# Sequence variants of a minibinder against a Dictyobacter Peptidase C51 domain-containing protein

The target is the Peptidase C51 domain-containing protein from Dictyobacter, possibly one domain of it.

Target sequence: MGNGAEWVGGAASNGWITSSEPNPYGPSIIVLQPYTQGASAYGHVGVVESGVSAASANANGVSVSNMNWNGGVGVISYWTFHPGAGVTFIWHP

Starting minibinder, 86 residues: MKVILKEYTLEDKKEVKKEVKDDIKEFFESGKELAAFEFYDKDGKPVGFIIATKDKNISLFSKNGPPKSFKFEDSDLDKIDKFLDN

Here is the predicted structure of the unmutated complex.
Amino acid sequence: MGNGAEWVGGAASNGWITSSEPNPYGPSIIVLQPYTQGASAYGHVGVVESGVSAASANANGVSVSNMNWNGGVGVISYWTFHPGAGVTFIWHP
Amino acid sequence: MKVILKEYTLEDKKEVKKEVKDDIKEFFESGKELAAFEFYDKDGKPVGFIIATKDKNISLFSKNGPPKSFKFEDSDLDKIDKFLDN
């Protein structure tokens, strides 16, 4: 039930920017659908800490700050995710 | 580091409500650009998250409804409580 599609849809309907690419000028939230790039059945949410151009994101992936990802519960870790199927970025203008 | 990221498990809602409200206040004093506060039920299922930005914008994301956004003032702490009572 609580998958990323529901949160992305809610964001878009309330004036948040939703995009297949990260915010080029500042932070954004990455949302992974269930099972996308290692996400669980619940999907995954993480933070892109600064702006990333689409060209760099597509070529190099995007470094993301995560909880509950490869570091255990309550541990912040960094992981590179790639734009693509099941990946949405959201931010407030 | 320009960002705060923290998670909470909703086992003791009164304690979580106090903790997240303190963390939001601390974020606004920190000079950081964004905070993401993620909430899980006792089974590990994500139930929502809160995004705060340096300009005092707060957005409350629940799994089944539109996000609610507002400029944060101390009088808005009850909105955090109501969000977590879902």

All structures and binding outcomes described here are computational estimates derived from predicted interfaces; none has been measured.

## 1. G48F/P66L

The first variant joins two mutations, G48F in strand 3 and P66L in a loop, and is compared with the starting design, which serves as the first incumbent. Predicted binding is essentially unchanged, so the incumbent stays. Binder G48 only grazes target W7, and F48 does no more. P66 has slight contact with target G10 and N14, which L66 fails to keep. Nearby, binder F49 gains contact with target I29, while L34 loses P27 and F61 loses W16 and I90. A likely reading is that added hydrophobic bulk brings little when it finds no steady partner on the target.

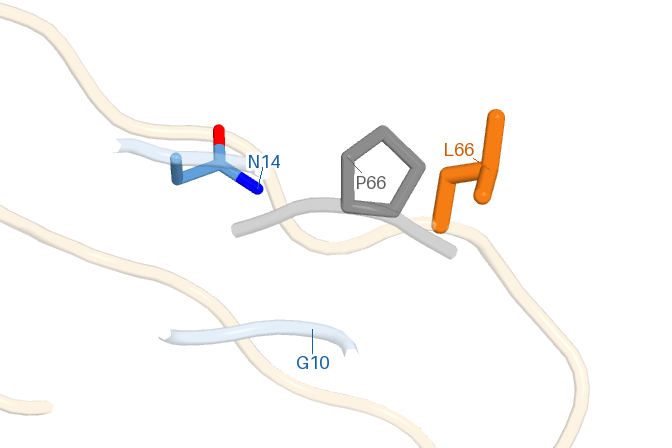
Close-up of P66L near target G10 and N14, with the old side chain in gray, the new one in orange and the target's residues in blue. These views use one predicted model apiece and draw its polar contacts as dashes; some don't hold up in repeat predictions, and the text doesn't count them.

## 2. E7I/P66Y

This variant places isoleucine at position 7 in strand 1 and tyrosine at position 66 in the loop. It is predicted to bind about as well as the incumbent, which is kept. In the incumbent, the E7 side chain lies against target M67 and hydrogen-bonds to N68 and to the backbone of G74. I7 gives up both hydrogen bonds and rests instead on M67, G74 and I76. Y66 loses the slight contacts of P66. Elsewhere, binder N57 gains a hydrogen bond to target H92 and the S62 backbone gains one to W7, while L5 loses N66, F61 loses W16 and P67 loses A11. The new nonpolar contact may roughly offset the lost polar ones, though the two mutations are not separated.

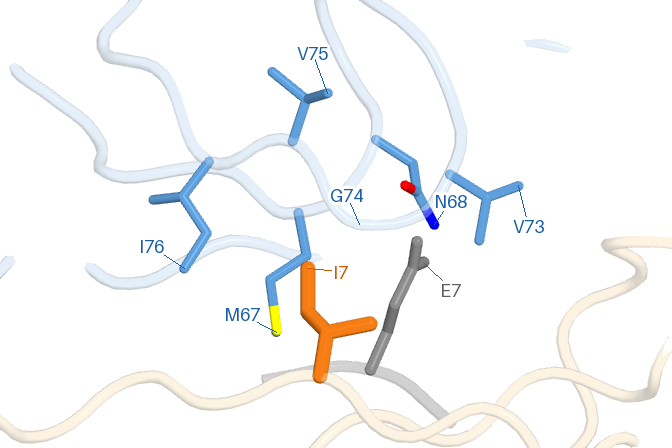
Close-up of E7I beside target M67, N68, V73, G74, V75 and I76.

## 3. E38D/S62N

Here E38 in strand 2 becomes aspartate and S62 in strand 4 becomes asparagine. The prediction shows no real difference from the incumbent, and neither mutation is carried forward. E38 has only slight contact with target V45, and D38 has no consistent contact at all, as might be expected of a shorter side chain. At position 62, a slight contact with target W7 becomes a hydrogen bond, but it comes from the binder's backbone rather than the new asparagine side chain. Binder P67 also loses its contact with target N14.

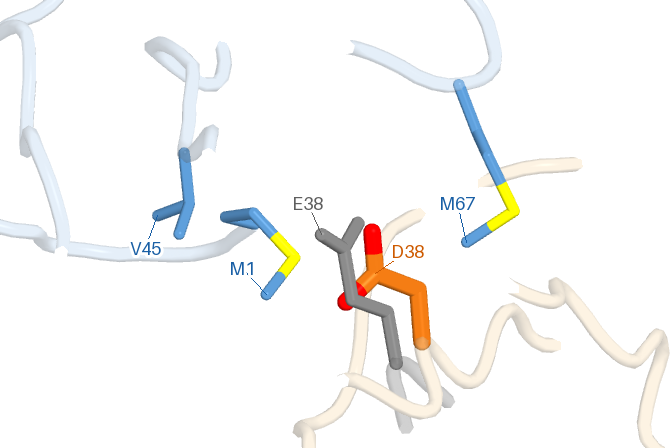
Close-up of E38D near target M1, V45 and M67.

## 4. K6I/S69G

K6I lies in strand 1 and S69G in strand 5. Together they are predicted to weaken binding plainly, and the incumbent remains. Before the change, K6 grazes target M67 and S69 grazes W16. Afterwards the modelled placement of both residues is too uncertain to interpret, so the contacts do not explain the loss, nor can it be assigned to either mutation.

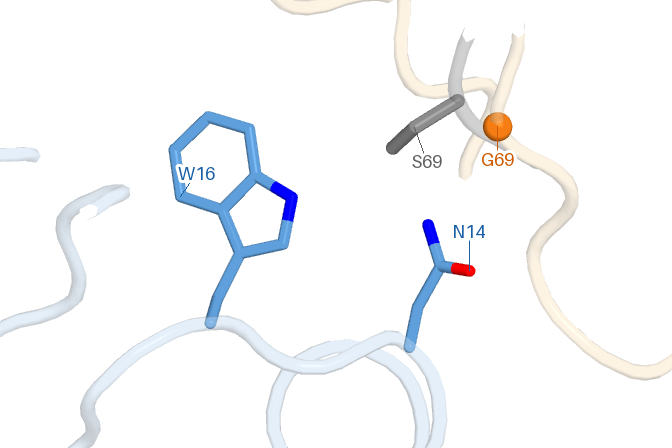
Close-up of S69G near target N14 and W16.

## 5. N57T/K63L

N57T changes strand 4 and K63L changes the loop that follows it. The pair comes out level with the incumbent in the prediction and is not adopted. T57 keeps the same slight contact with target H92 that N57 has. Position 63 changes partner: K63 lies against target M1, whereas L63 lies against W7. Leucine is a reasonable hydrophobic neighbor for a tryptophan, but any benefit is apparently too small to show. Binder P67 loses target A11 in the same model.

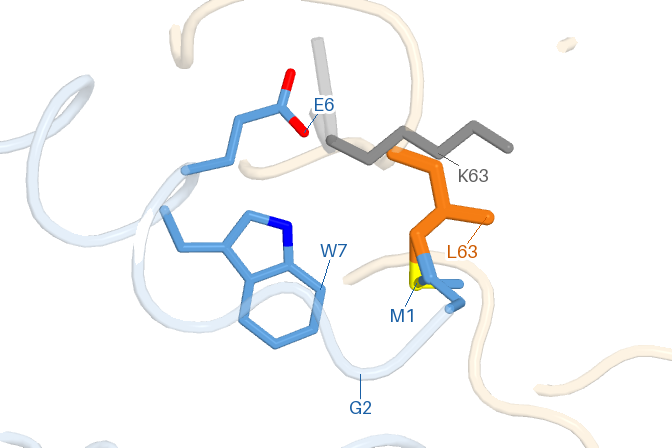
Close-up of K63L near target M1, G2, E6 and W7.

## 6. F49L/I51L

Both mutations lie in strand 3 and both introduce leucine. The variant comes out far ahead of the incumbent in the prediction and replaces it, so L49 and L51 are carried forward. The direct partners do not change: position 49 still rests on target W7, and position 51 on W16 and I29. The differences appear around them. Binder V3 gains P27, L5 gains V47 and L34 gains W16, while F61 loses W16 and I90 and P67 loses A11. One possible reason is that leucine, smaller than phenylalanine at position 49, lets neighboring side chains settle against the target. Since the two mutations were made together, their shares are unknown.

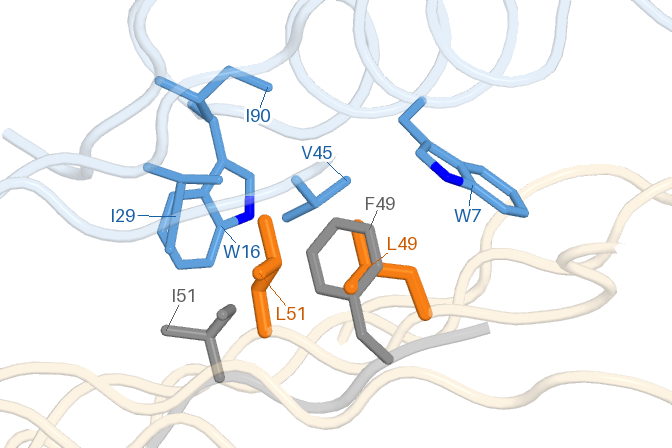
Close-up of F49L and I51L against target W7, W16, I29, V45 and I90.

## 7. L51W/S62W

Two tryptophans are introduced, one at position 51 in strand 3 and one at position 62 in strand 4. Predicted binding is far weaker, and the incumbent stands. W51 keeps target W16 and I29 and even adds I90. However, other contacts disappear: binder L5 loses V47, L34 loses S28 and E38 loses V45. W62 has no consistent contact, where S62 had a slight one with target W7. The large tryptophan at position 51 may crowd its surroundings, although S62W could also contribute.

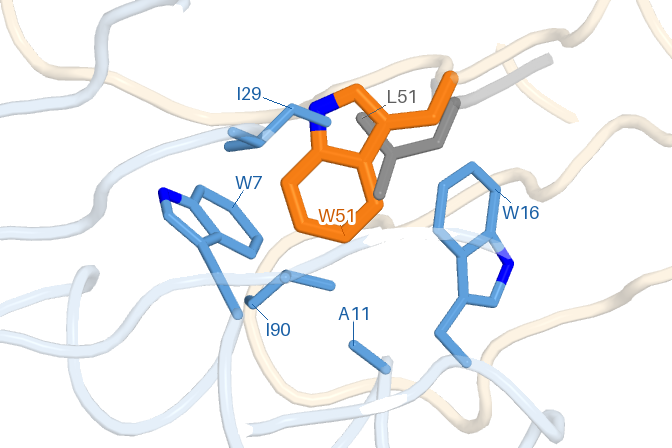
Close-up of L51W against target W7, A11, W16, I29 and I90.

## 8. E7D/T53D

This variant puts aspartate at position 7 in strand 1 and at position 53 in strand 3. It is predicted to strengthen binding plainly, and it becomes the incumbent with both mutations. D7 retains the hydrogen bond to target N68 and the contact with M67 that E7 makes. T53 touches target W16 and H92, while D53 touches H92 alone. The binder's P46 backbone also gains a hydrogen bond to target N3. A negatively charged side chain may suit the neighborhood of H92, a residue that can carry positive charge, but this pair does not show which mutation matters.

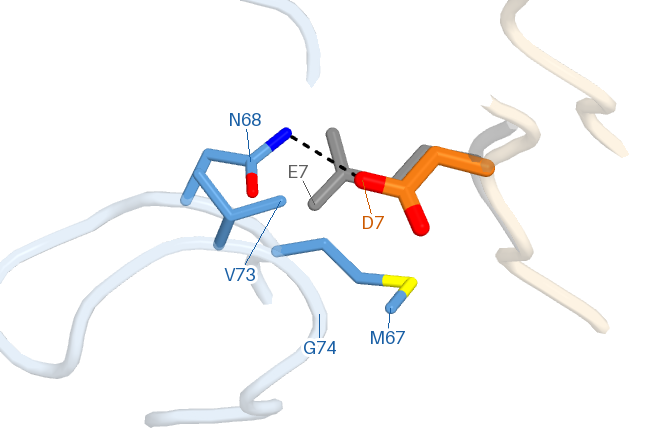
Close-up of E7D near target M67, N68, V73 and G74.

## 9. D7I/L34I

Isoleucine now replaces D7 in strand 1 and L34 in strand 2. The variant falls plainly behind the incumbent in the prediction and is dropped. I7 loses the hydrogen bond to target N68 and keeps only slight contact with M67 and N68. I34 still meets target W16, P27 and I29, exchanging S28 for W91. The lost hydrogen bond may contribute, but isoleucine at position 7 carried no clear penalty in E7I/P66Y, so the share of each mutation stays open.

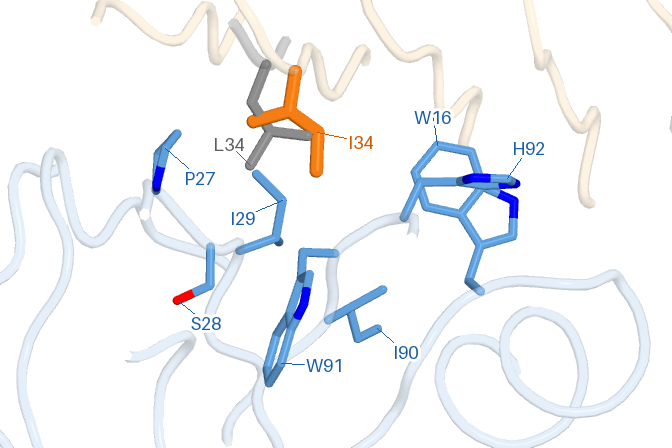
Close-up of L34I among target W16, P27, S28, I29, I90, W91 and H92.

## 10. L34Y/K63A

L34Y is in strand 2 and K63A in the loop after strand 4. Predicted binding weakens greatly, leaving the incumbent in place. L34 sits among target W16, P27, S28 and I29. Y34 keeps W16 and P27, reaches W91 and H92, and its side chain hydrogen-bonds to the backbone of H92, but it gives up S28 and I29. At position 63, the lysine's contact and hydrogen bond with target N3 are replaced by contact with M1 and a hydrogen bond between the two backbones. Tyrosine's extra size may fit poorly in the place of leucine; the loss of K63 may matter too.

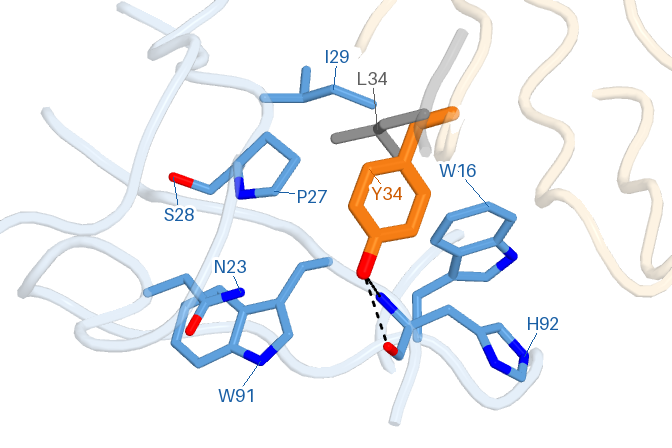
Close-up of L34Y among target W16, N23, P27, S28, I29, W91 and H92.

## 11. K6R/L34E

K6R in strand 1 is combined with L34E in strand 2. This variant is also predicted to bind far more weakly, and the incumbent is retained. E34 keeps only target P27 out of the four residues that L34 meets, losing W16, S28 and I29. R6 has no consistent contact, where K6 grazed target M67. A charged side chain is a poor substitute for leucine beside hydrophobic residues, which probably accounts for much of the loss, though K6R is not tested alone.

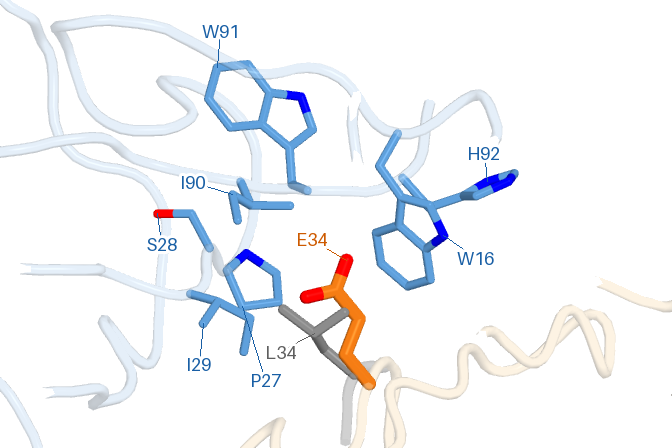
Close-up of L34E among target W16, P27, S28, I29, I90, W91 and H92.

## 12. V3A

A single mutation trims V3, in the loop before strand 1, to alanine. It is predicted to strengthen binding plainly, and A3 joins the incumbent. The contacts alone would not suggest this: V3 touches target P27, V47 and E49, while A3 keeps only P27. The smaller side chain may relieve crowding at this edge, but the listed contacts do not demonstrate it.

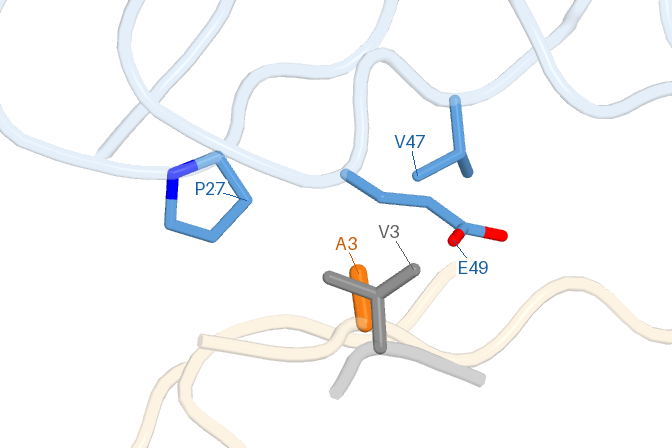
Close-up of V3A near target P27, V47 and E49.

## 13. E38V/P67Y

E38V lies in strand 2 and P67Y in the loop before strand 5. The pair is predicted to weaken binding plainly and is not kept. V38 still rests on target V45, as E38 does. Y67 gains a side-chain hydrogen bond to the backbone of target E6 and contact with G10, but loses N14. Binder P46 also loses its contact with target N3. The larger tyrosine may disturb a loop that proline suits, yet the cost cannot be assigned to one mutation.

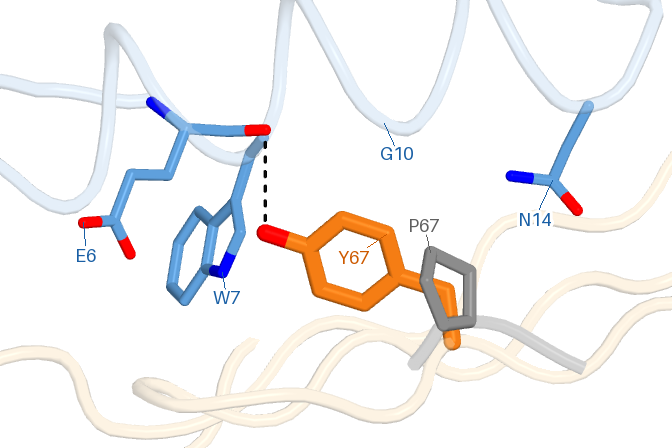
Close-up of P67Y near target E6, W7, G10 and N14.

## 14. A36I

A36, in the middle of strand 2, becomes isoleucine with no accompanying mutation. The variant comes out plainly behind in the prediction, and alanine stays. A36 touches target I29; I36 touches I29 and also V45 and V47. More hydrophobic contact therefore does not help here, perhaps because the larger side chain is crowded.

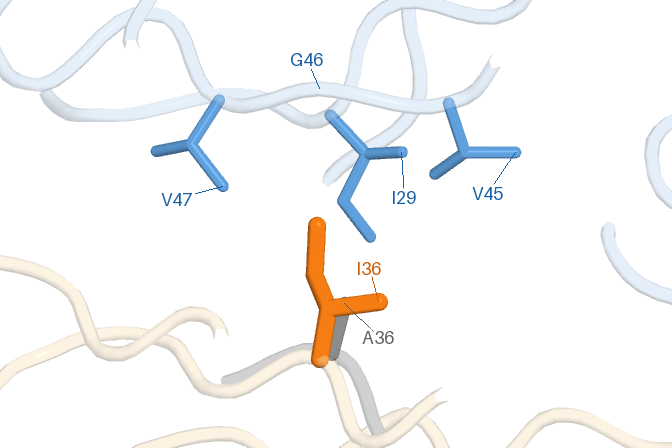
Close-up of A36I near target I29, V45, G46 and V47.

## 15. D7F/F61R

This variant puts phenylalanine at position 7 in strand 1 and arginine at position 61 in strand 4. Binding is predicted to be plainly weaker, and the incumbent holds. F7 keeps target M67 but loses the hydrogen bond to N68. F61 lies against target W7, G10 and A11; R61 keeps W7, adds I90 and hydrogen-bonds through its side chain to the W7 backbone. Around them, binder L51 gains I90, N57 gains W16 and K63 gains E6, while S59 loses its hydrogen bond to W16, S69 loses its hydrogen bond to N14 and P67 loses N14. Replacing polar with nonpolar at one site and the reverse at the other may both cost something, in unknown proportion.

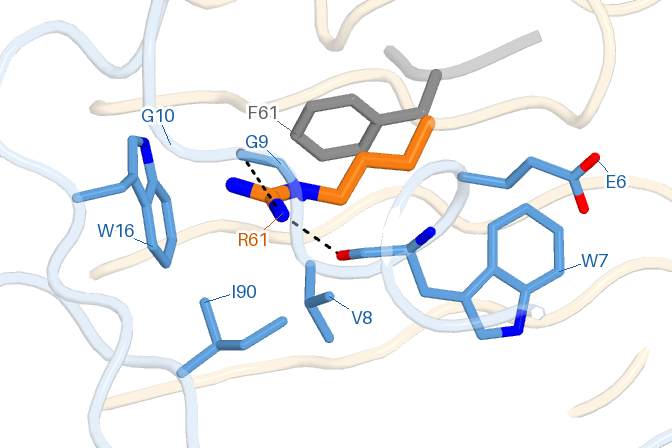
Close-up of F61R near target E6, W7, V8, G9, G10, W16 and I90.

## 16. D53L

D53 in strand 3 is changed to leucine on its own. Predicted binding becomes far weaker, so D53 is kept. L53 still touches target H92 and adds W16, but binder A36 loses I29, N57 loses H92 and S69 loses N14. Losing aspartate's negative charge beside H92 is a plausible cause, and here the loss belongs to this one mutation.

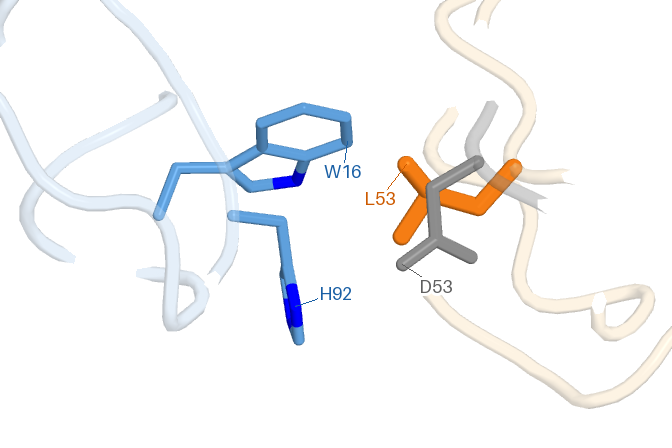
Close-up of D53L near target W16 and H92.

## 17. Y40V

Y40, in strand 2, is replaced by valine alone. The prediction finds no meaningful change, and the incumbent keeps its tyrosine. Y40 only grazes target N68, and V40 has no consistent contact, so little was at stake in the modelled interface.

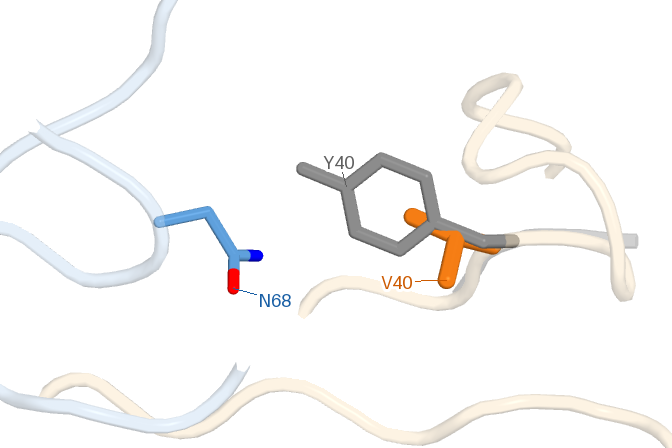
Close-up of Y40V near target N68.

## The best design

The best design carries V3A, E7D, F49L, I51L and T53D, and is predicted to bind far more strongly than the starting design.

Final minibinder: MKAILKDYTLEDKKEVKKEVKDDIKEFFESGKELAAFEFYDKDGKPVGLILADKDKNISLFSKNGPPKSFKFEDSDLDKIDKFLDN

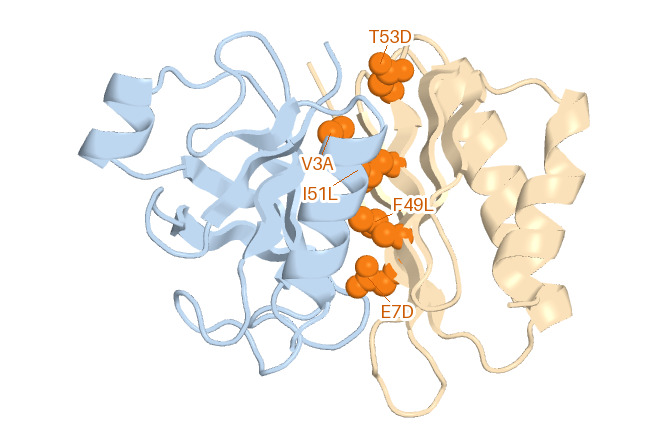
The whole final complex, with the target in pale blue, the binder in pale orange and the side chains that differ from the start as orange spheres.

## What this target wants from a binder

The predictions favor a hydrophobic center of fitted size. Binder L34 sits among target W16, P27, S28 and I29, and every variant that replaces it with isoleucine, tyrosine or glutamate is weaker, though always alongside a second mutation. Leucines at positions 49 and 51, facing W7 and then W16 and I29, are favored as a pair, while the variant with tryptophan at 51 fares badly. F61 adds contact with W7, G10 and A11, and its one replacement, arginine, came in a weaker pair.

Small side chains are favored at positions 3 and 36, where single mutations give the clearest evidence: alanine is better than valine at 3 and better than isoleucine at 36, even though the larger residues touch more of the target.

Polar groups seem to belong at the rim. Aspartate at 53, beside H92, is strongly preferred to leucine. Aspartate at 7 hydrogen-bonds to N68, but its own value is less certain, because glutamate was replaced there only in pairs and isoleucine gave mixed results. In the final model, N57 hydrogen-bonds to H92, S59 to W16 and S69 to N14; the variant with glycine at 69 is weaker, again as part of a pair.

What the predictions advise against is added bulk in the center, charge at position 34, and the assumption that more contacts mean stronger binding. Positions 40, 48 and 66 touch the target slightly at most, and changes there bring no predicted gain.